# Design review: a nanobody against a bacterial plasmid stabilization protein

The target is a plasmid stabilization protein from bacteria.

Target sequence: MNYAFHPEALQEYLDGVSWYAHISPRVAEAFILDAEGAIERILTHPRAWPVLEDDVRRCLLKRFPFAIYYCIEDAAITLYAVMHTSRRPGYWRSRTE

Starting nanobody, numbered sequentially along the chain: EVQLVESGGGLVQAGESLRLSCAASGSSLRILMMGWYRQPPGKQREGVAAITSRGMKMYAESVKGRFAISKANAKNTVYLQMNSLRPEDTAVYYCKVITDGGDYWGQGTQVTVSS

In silico complex, binder last:
Amino acid sequence: MNYAFHPEALQEYLDGVSWYAHISPRVAEAFILDAEGAIERILTHPRAWPVLEDDVRRCLLKRFPFAIYYCIEDAAITLYAVMHTSRRPGYWRSRTE
Amino acid sequence: EVQLVESGGGLVQAGESLRLSCAASGSSLRILMMGWYRQPPGKQREGVAAITSRGMKMYAESVKGRFAISKANAKNTVYLQMNSLRPEDTAVYYCKVITDGGDYWGQGTQVTVSS
């Protein structure tokens, strides 16, 4: 299944990788793998997570305090946020418009 | 210390192509991720494309299907093939390399797409 990032979501992911790399390369590698795993789960079973609002769904990472918010449109997936779970929910709503 | 050499920018017309490259050099280099950001005039820098050390390619929706990221591991080089360019792609493009020794940014290369 095809997928892409909202530009701000891609920036959030890349900033997350940078932040963990500053702590330790091993931690950054684990974060990359956790995020890849989440994306793979989304691509394999895109409707496994319930719709929260406006056709947006959420997949939590397994080891890191992040969630990926995404939509399904015409057999393609758009990732709208790579959000640290301590952030206020819904800051990404303008990205779906 | 890691040094980045960017090349490939320029002025082109809408519908044309450019290929950006970014070569990373330095001793004891372990690359975790390589990617491209861009900063359009008067706007904030945004992510464009990235490739992980395992080869997973990630694209912003605005460039998916038009841009292709790739890397040459033997050269520690990341490429961005930019096809079907639009005036909205006009920006300074920055290479970013995330390593076990820190984050490194290129100086930026101007891409200008005229209509």

Every structure and binding outcome here comes from computation, and none is measured.

## CDR1 and the target surface around Pro25

Judged against the starting design, Leu32Ile confers no appreciable change in predicted binding. In the binder's CDR1, leucine rests on target Pro25 and Glu29, while isoleucine rests on Pro25 and Ala28. The two isomers seem to trade one modest contact for another, and the starting design stays.

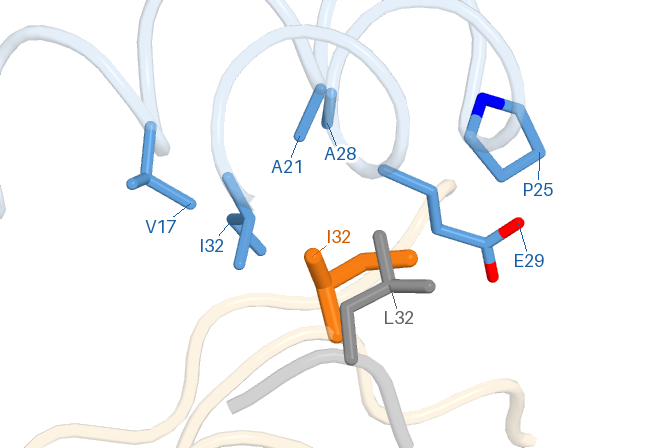
Leu32Ile near target Pro25, Ala28 and Glu29, with the old side chain in gray, the new one in orange and target residues in blue. Throughout, dashed lines are the polar contacts of just the one model drawn; the discussion ignores those that don't recur across predictions.

Predicted affinity for Leu29Ile, also in CDR1, is essentially unaltered. Neither side chain makes lasting contact with the target, so this conservative swap has little to act on. Leucine is retained.

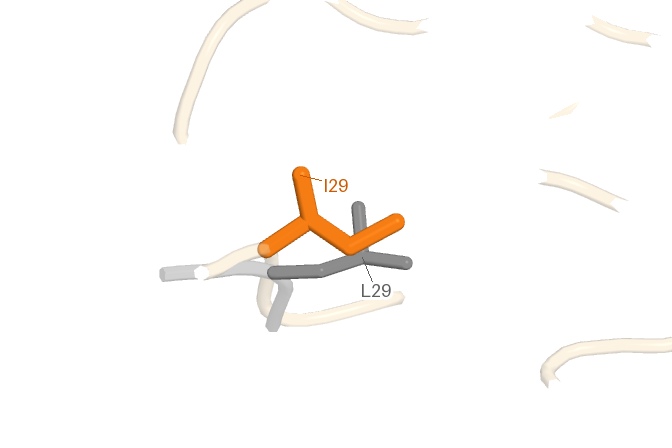
Leu29Ile, with no target residue close enough to draw.

## The CDR loops along the target's helices

If Ser28Gly/Met56Thr/Asp100Pro is made, binding is predicted to be better. In CDR2, Met56 lies against target Glu36 and Ile39; the shorter threonine gives up Ile39 but adds a hydrogen bond to Glu36, a natural partner for its hydroxyl. In CDR3, proline meets target Pro25 as aspartate does, while CDR1 position 28 stays off the target. Binder Arg30 gains contact with Pro25, and hydrogen bonds from binder Lys57 to target Tyr3 and binder Lys96 to target Ser18 disappear.

The new hydrogen bond or a less polar neighbor for Pro25 could explain the gain, but the step separates neither. All three changes carry forward.

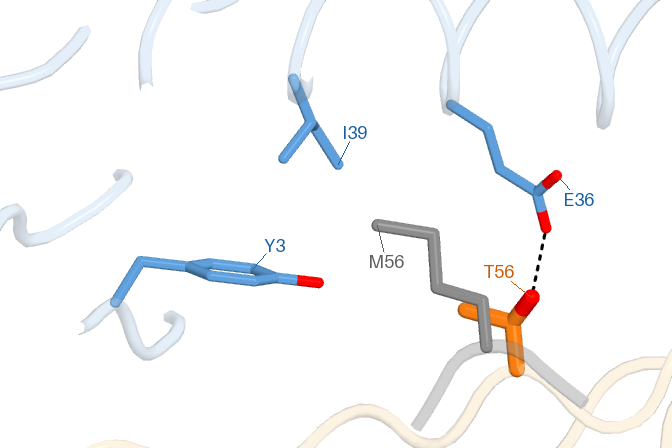
Met56Thr beside target Tyr3, Glu36 and Ile39.

Against the best design so far, Ile98Arg/Pro100Asp/Gly102Tyr greatly diminishes predicted binding. Before these CDR3 changes, Ile98 covers target Leu14, Val17 and Ser18, Pro100 meets target Pro25, and Gly102 grazes target His22. The variant cannot be placed reliably, so its contacts are unknown. A charged arginine may suit that largely nonpolar patch poorly, though it is only one of the suspects. The set is dropped.

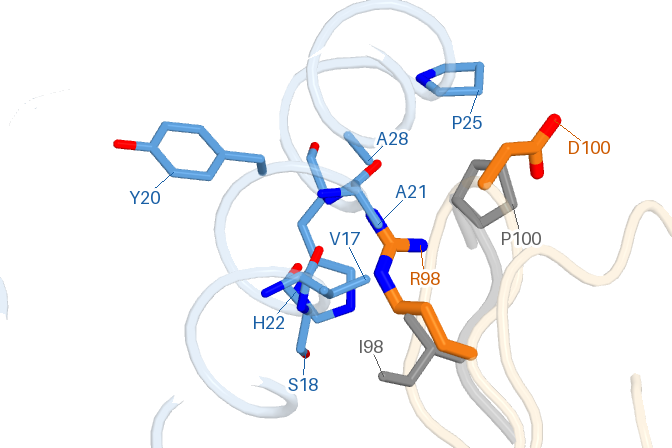
Ile98Arg/Pro100Asp laid onto the earlier design's pose, near target Val17, Ser18, Ala21, His22 and Pro25.

Predicted affinity for Ala50Thr/Tyr59Ala, both in CDR2, is severely compromised. Position 50 still touches target Leu14, and position 59 keeps its main-chain hydrogen bond to target Phe5. Binder Lys64 loses a hydrogen bond to target Asn2, but the contacts hardly explain so large a drop. Neither change is kept.

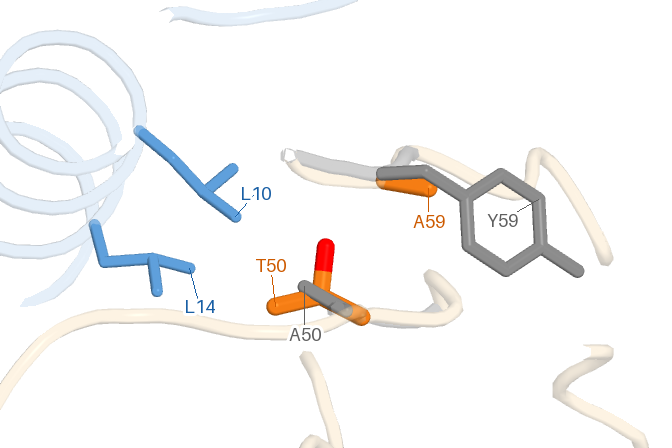
Ala50Thr/Tyr59Ala with target Leu10 and Leu14.

With Thr52Asp/Ile98Leu, binding is expected to be far poorer. In the best design so far, Thr52 of CDR2 sits against target Ile32, and binder Ile98 against target Leu14, Val17 and Ser18. No dependable arrangement emerges for the variant. Aspartate might be unwelcome beside a hydrophobic residue and the target's acidic Glu36, and leucine's different branching might fit less well. Both are discarded.

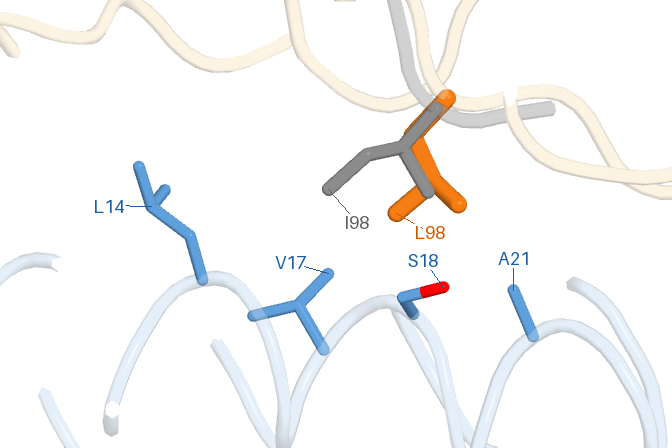
Ile98Leu with target Leu14, Val17, Ser18 and Ala21.

Compared with the best design so far, Arg54Gly/Thr56Met/Pro100Asn confers much weaker predicted binding. Glycine at CDR2 position 54 removes a salt bridge to target Glu36 and contact with target Leu33. Methionine at 56 reaches target Tyr3 and Ile39 but forfeits the hydrogen bond to Glu36, while asparagine at 100 still meets target Pro25. Binder Lys96 regains its bond to target Ser18, and CDR1 loses contacts with target Ala21 and Pro25. Stripping Glu36 of its polar partners is a plausible cause, though not an isolated one. The set is rejected.

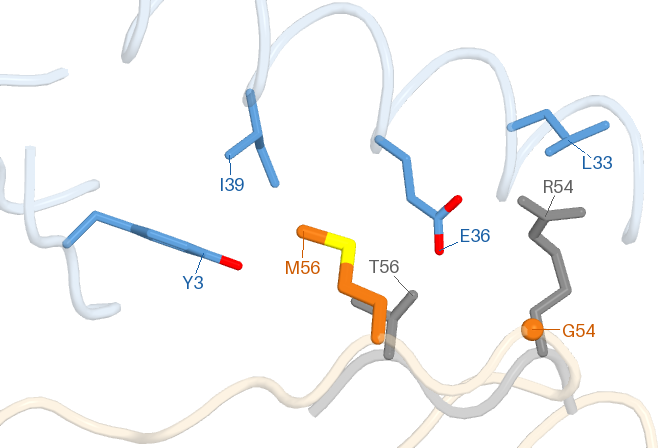
Arg54Gly/Thr56Met with target Tyr3, Leu33, Glu36 and Ile39.

Modelled affinity for Ile98Val/Asp103Gly, in CDR3, is compromised. The smaller valine keeps target Val17 and Ser18 but no longer reaches Leu14, and glycine gives up the aspartate's hydrogen bonds to target Ser18 and His22. Binder Arg30, Leu32 and Thr52 also lose packing. New polar contacts appear, from binder Tyr37 and Lys96 to target Asp15 and from binder Gly47 to target Pro7, but they apparently do not compensate. Ile98 and Asp103 stay.

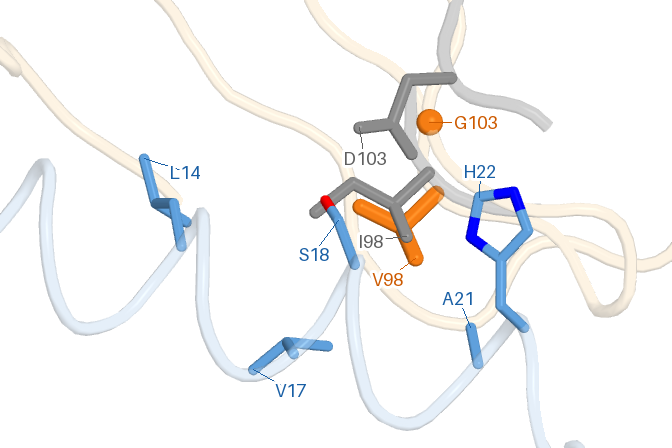
Ile98Val/Asp103Gly with target Leu14, Val17, Ser18 and His22.

## CDR1 and the patch around target Val17

If Met33Val is made, binding is expected to be better. The CDR1 methionine presses against target Tyr13, Leu14, Val17 and Ile32, whereas valine only brushes the last three. Contacts alone do not explain the gain. One inference is that a compact, less flexible side chain is easier to accommodate against these helices. The change is made alone, so it earns the credit, and Val33 joins the best design so far.

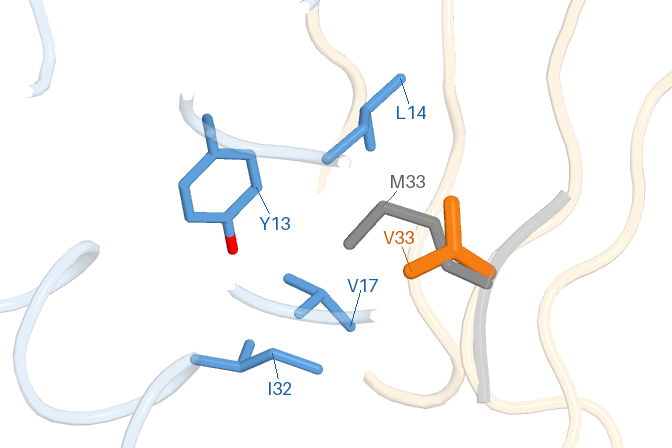
Met33Val facing target Tyr13, Leu14, Val17 and Ile32.

## CDR2 and CDR3 around target Glu36 and Ser18

Judged against the Val33 design, Arg54Glu/Lys57Tyr/Tyr59Trp sharply diminishes predicted binding. Glutamate at 54 touches target Ile32 and Leu33 but replaces the salt bridge partner of target Glu36 with a like charge. Position 57 only skims target Tyr3 either way, and tryptophan at 59 loses the main-chain bond to target Phe5. Either loss could matter, even with a new hydrogen bond from binder Thr52 to Glu36. None of these CDR2 changes is retained.

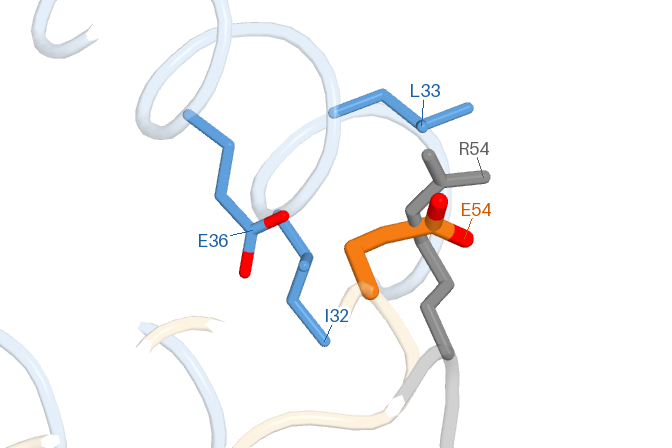
Arg54Glu beside target Ile32, Leu33 and Glu36.

Computed affinity for Ile98Trp is reduced. Tryptophan keeps the isoleucine's contacts with target Leu14, Val17 and Ser18, and adds hydrogen bonds to Ser18 and the Leu14 backbone. Farther away, binder Met58 loses target Leu10, and binder Lys64 loses its bond to the backbone of target Tyr3. The bulky ring may gain local contacts at the expense of the wider fit, and isoleucine remains.

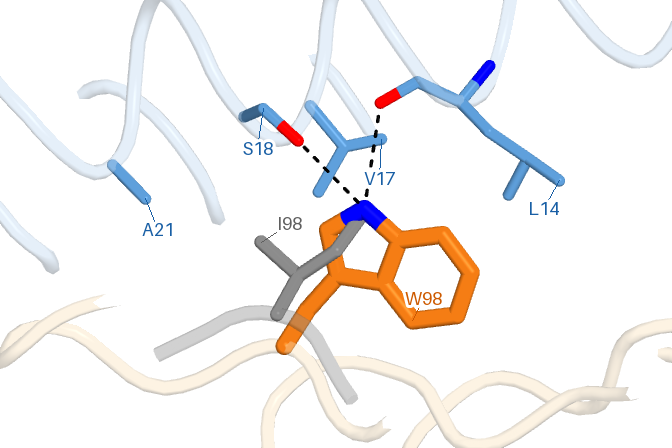
Ile98Trp against target Leu14, Val17, Ser18 and Ala21.

With Thr56Ile/Gly102His/Asp103Gly, binding is predicted to be far poorer. Isoleucine still touches target Glu36 but has no hydroxyl to offer it. Histidine makes only glancing contact with target Ala21 and His22, and glycine loses the hydrogen bond to target Ser18. As in the earlier step containing Asp103Gly, binder Tyr37 and Gly47 gain hydrogen bonds while Arg30, Leu32 and Thr52 lose packing; here binder Val33 also settles onto target Ile32. The repetition suggests that Asp103 helps set the binder's orientation, though neither step isolates it. The set is dropped.

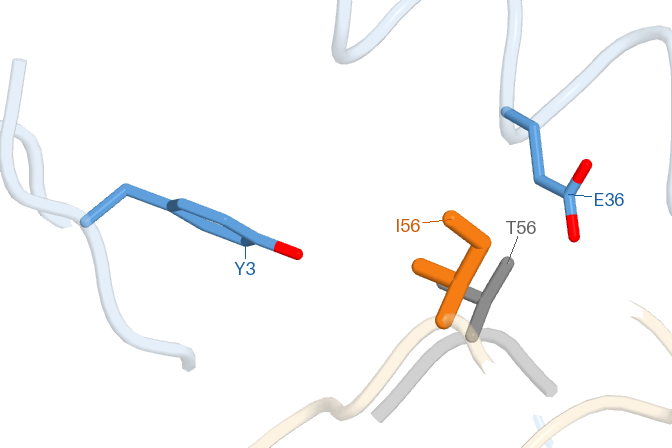
Thr56Ile with target Tyr3 and Glu36.

Relative to the best design so far, Thr52Lys confers greatly diminished binding in the prediction. Lysine keeps the threonine's contact with target Ile32, reaches target Tyr13 and forms a salt bridge with target Glu36. However, binder Arg54 loses its own bridge to Glu36, binder Thr56 stops packing against that residue, and binder Leu32 leaves target Glu29. The long, charged side chain appears to displace existing partners, so Thr52 stays.

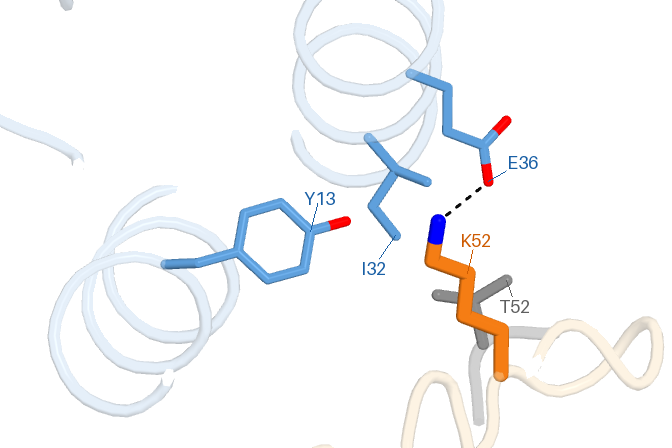
Thr52Lys among target Tyr13, Ile32 and Glu36.

## CDR2 by target Phe5 and Tyr13, and the other loops

Predicted affinity for Tyr59Val is compromised. Both residues make the same main-chain hydrogen bond with Phe5 in the target's strand, so the contacts leave this result unexplained. Tyrosine may support the binder's own local structure, which would also fit the steps containing alanine and tryptophan here. Tyr59 is kept.

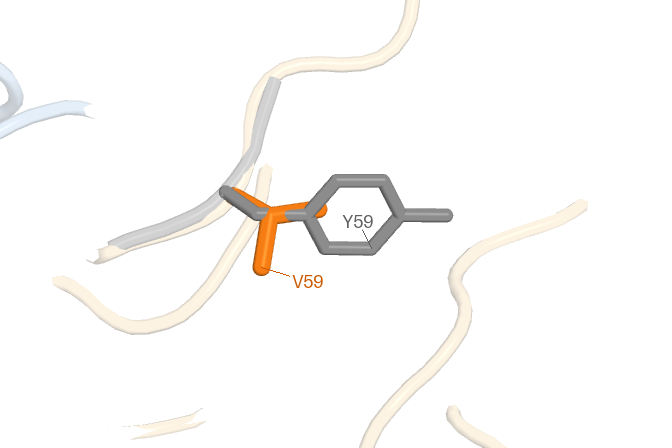
Tyr59Val, with no target residue near enough to be shown.

If Leu32Ile/Met58Tyr is made, modelled binding is better. At CDR2 position 58, tyrosine keeps the methionine's packing against target Phe5 and Tyr13, gives up Leu10, and adds hydrogen bonds to target Tyr13 and Glu36. Binder position 32 moves from target Ala21 and Glu29 to Pro25. Binder Asp103 gains a hydrogen bond to target His22, and binder Ile98 loses target Leu14.

A ring tipped with a hydroxyl suits a site that combines aromatic residues with an acid. Since Leu32Ile alone is neutral in the starting design, Tyr58 is the likelier contributor, although the background now differs. Both changes carry forward.

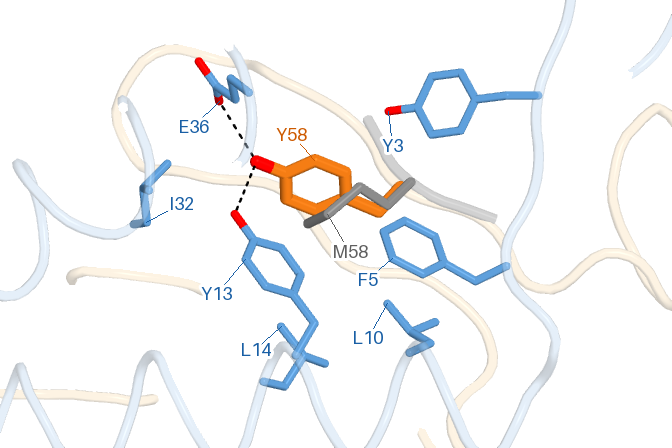
Met58Tyr with target Phe5, Leu10, Tyr13 and Glu36.

Judged against this new design, Val33Met/Tyr58Met/Pro100Asn diminishes predicted binding. Methionine at 33 restores fuller contact with target Tyr13, Leu14, Val17 and Ile32. Methionine at 58 keeps target Phe5 and Tyr13 but loses the tyrosine's hydrogen bonds, and position 100 stays on target Pro25. The drop agrees with the earlier gains at these positions, without showing how the cost is shared. The changes are not adopted.

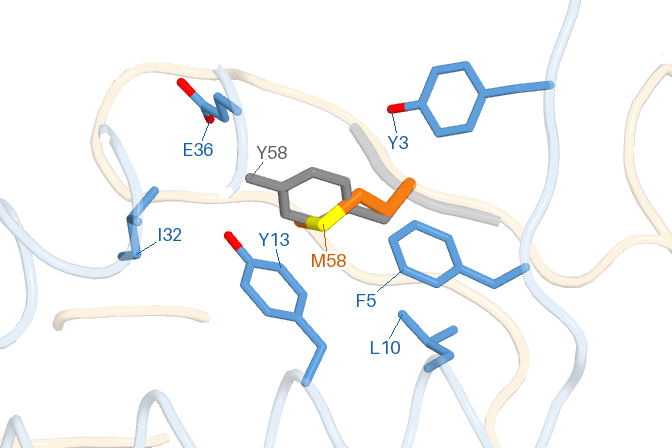
Tyr58Met with target Phe5, Tyr13, Ile32 and Glu36.

Expected affinity for Ala50Trp/Tyr58Gly/Pro100Met is severely compromised. Where alanine touches only target Leu14, tryptophan also reaches target Phe5, Leu10 and Tyr13. Glycine at 58 loses all the tyrosine's contacts, and methionine at 100 still meets target Pro25. Binder Glu61 no longer sits close to the like charge of target Glu73. A ring supplied from position 50 may be no substitute for Tyr58 and its hydrogen bonds, though the changes cannot be separated. The set is discarded.

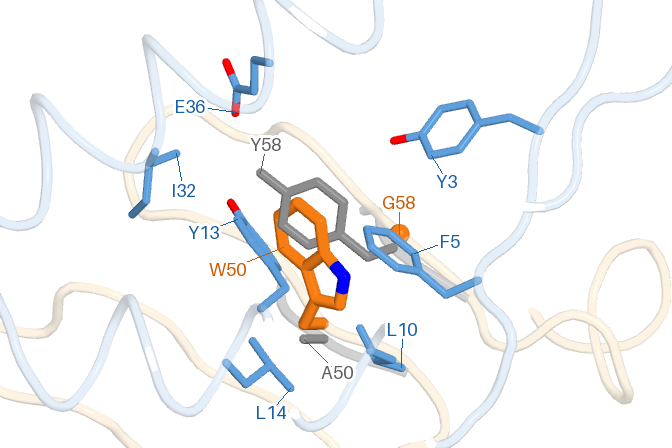
Ala50Trp/Tyr58Gly with target Phe5, Leu10, Tyr13, Leu14 and Glu36.

## The whole interface

The best design overall carries Ser28Gly/Leu32Ile/Met33Val/Met56Thr/Met58Tyr/Asp100Pro. It is predicted to bind far better than the start, and its interface is modelled with confidence.

Final sequence: EVQLVESGGGLVQAGESLRLSCAASGSGLRIIVMGWYRQPPGKQREGVAAITSRGTKYYAESVKGRFAISKANAKNTVYLQMNSLRPEDTAVYYCKVITPGGDYWGQGTQVTVSS

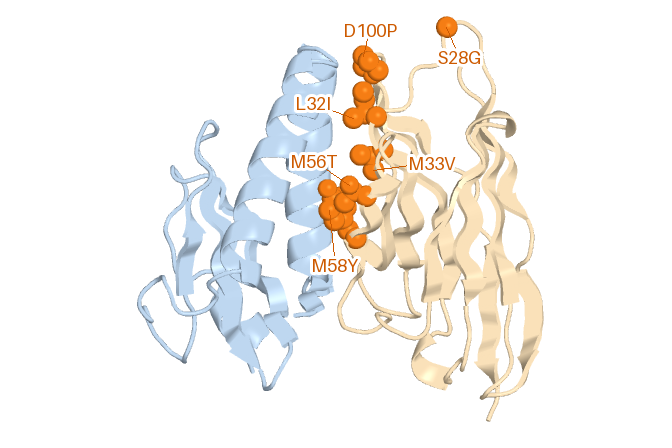
The final complex, with the target in pale blue, the binder in pale orange and side chains that differ from the start as orange spheres.

The predictions favor a CDR2 that surrounds target Glu36 with complementary groups: a positive charge from Arg54 and hydroxyls from Thr56 and Tyr58, whose ring also lies against target Phe5 and Tyr13. Next to this, the main chains of binder Tyr59 and Glu61 pair with target Phe5, and binder Lys64 bonds to the backbone of target Tyr3. Tyrosine is preferred at 59 even though its hydrogen bond uses only the backbone.

Elsewhere, the favored binder has a medium, branched Ile98 against target Ser18, and Asp103 accepting hydrogen bonds from target Ser18 and His22. Binder Arg30, Ile32 and Pro100 gather around target Pro25, with Arg30 also pairing with target Glu29. Compact side chains, binder Val33, Ala50 and Thr52, face the nonpolar surface around target Leu14 and Ile32.

Single changes argue against methionine at binder position 33, lysine at 52, valine at 59 and tryptophan at 98. Combined changes warn, less specifically, against removing the polar groups at 54, 56, 58 and 103. Extra contact is an unreliable guide on this target: the predictions favor side chains that fit while leaving the binder's existing partners for Glu36 and the target strand in place.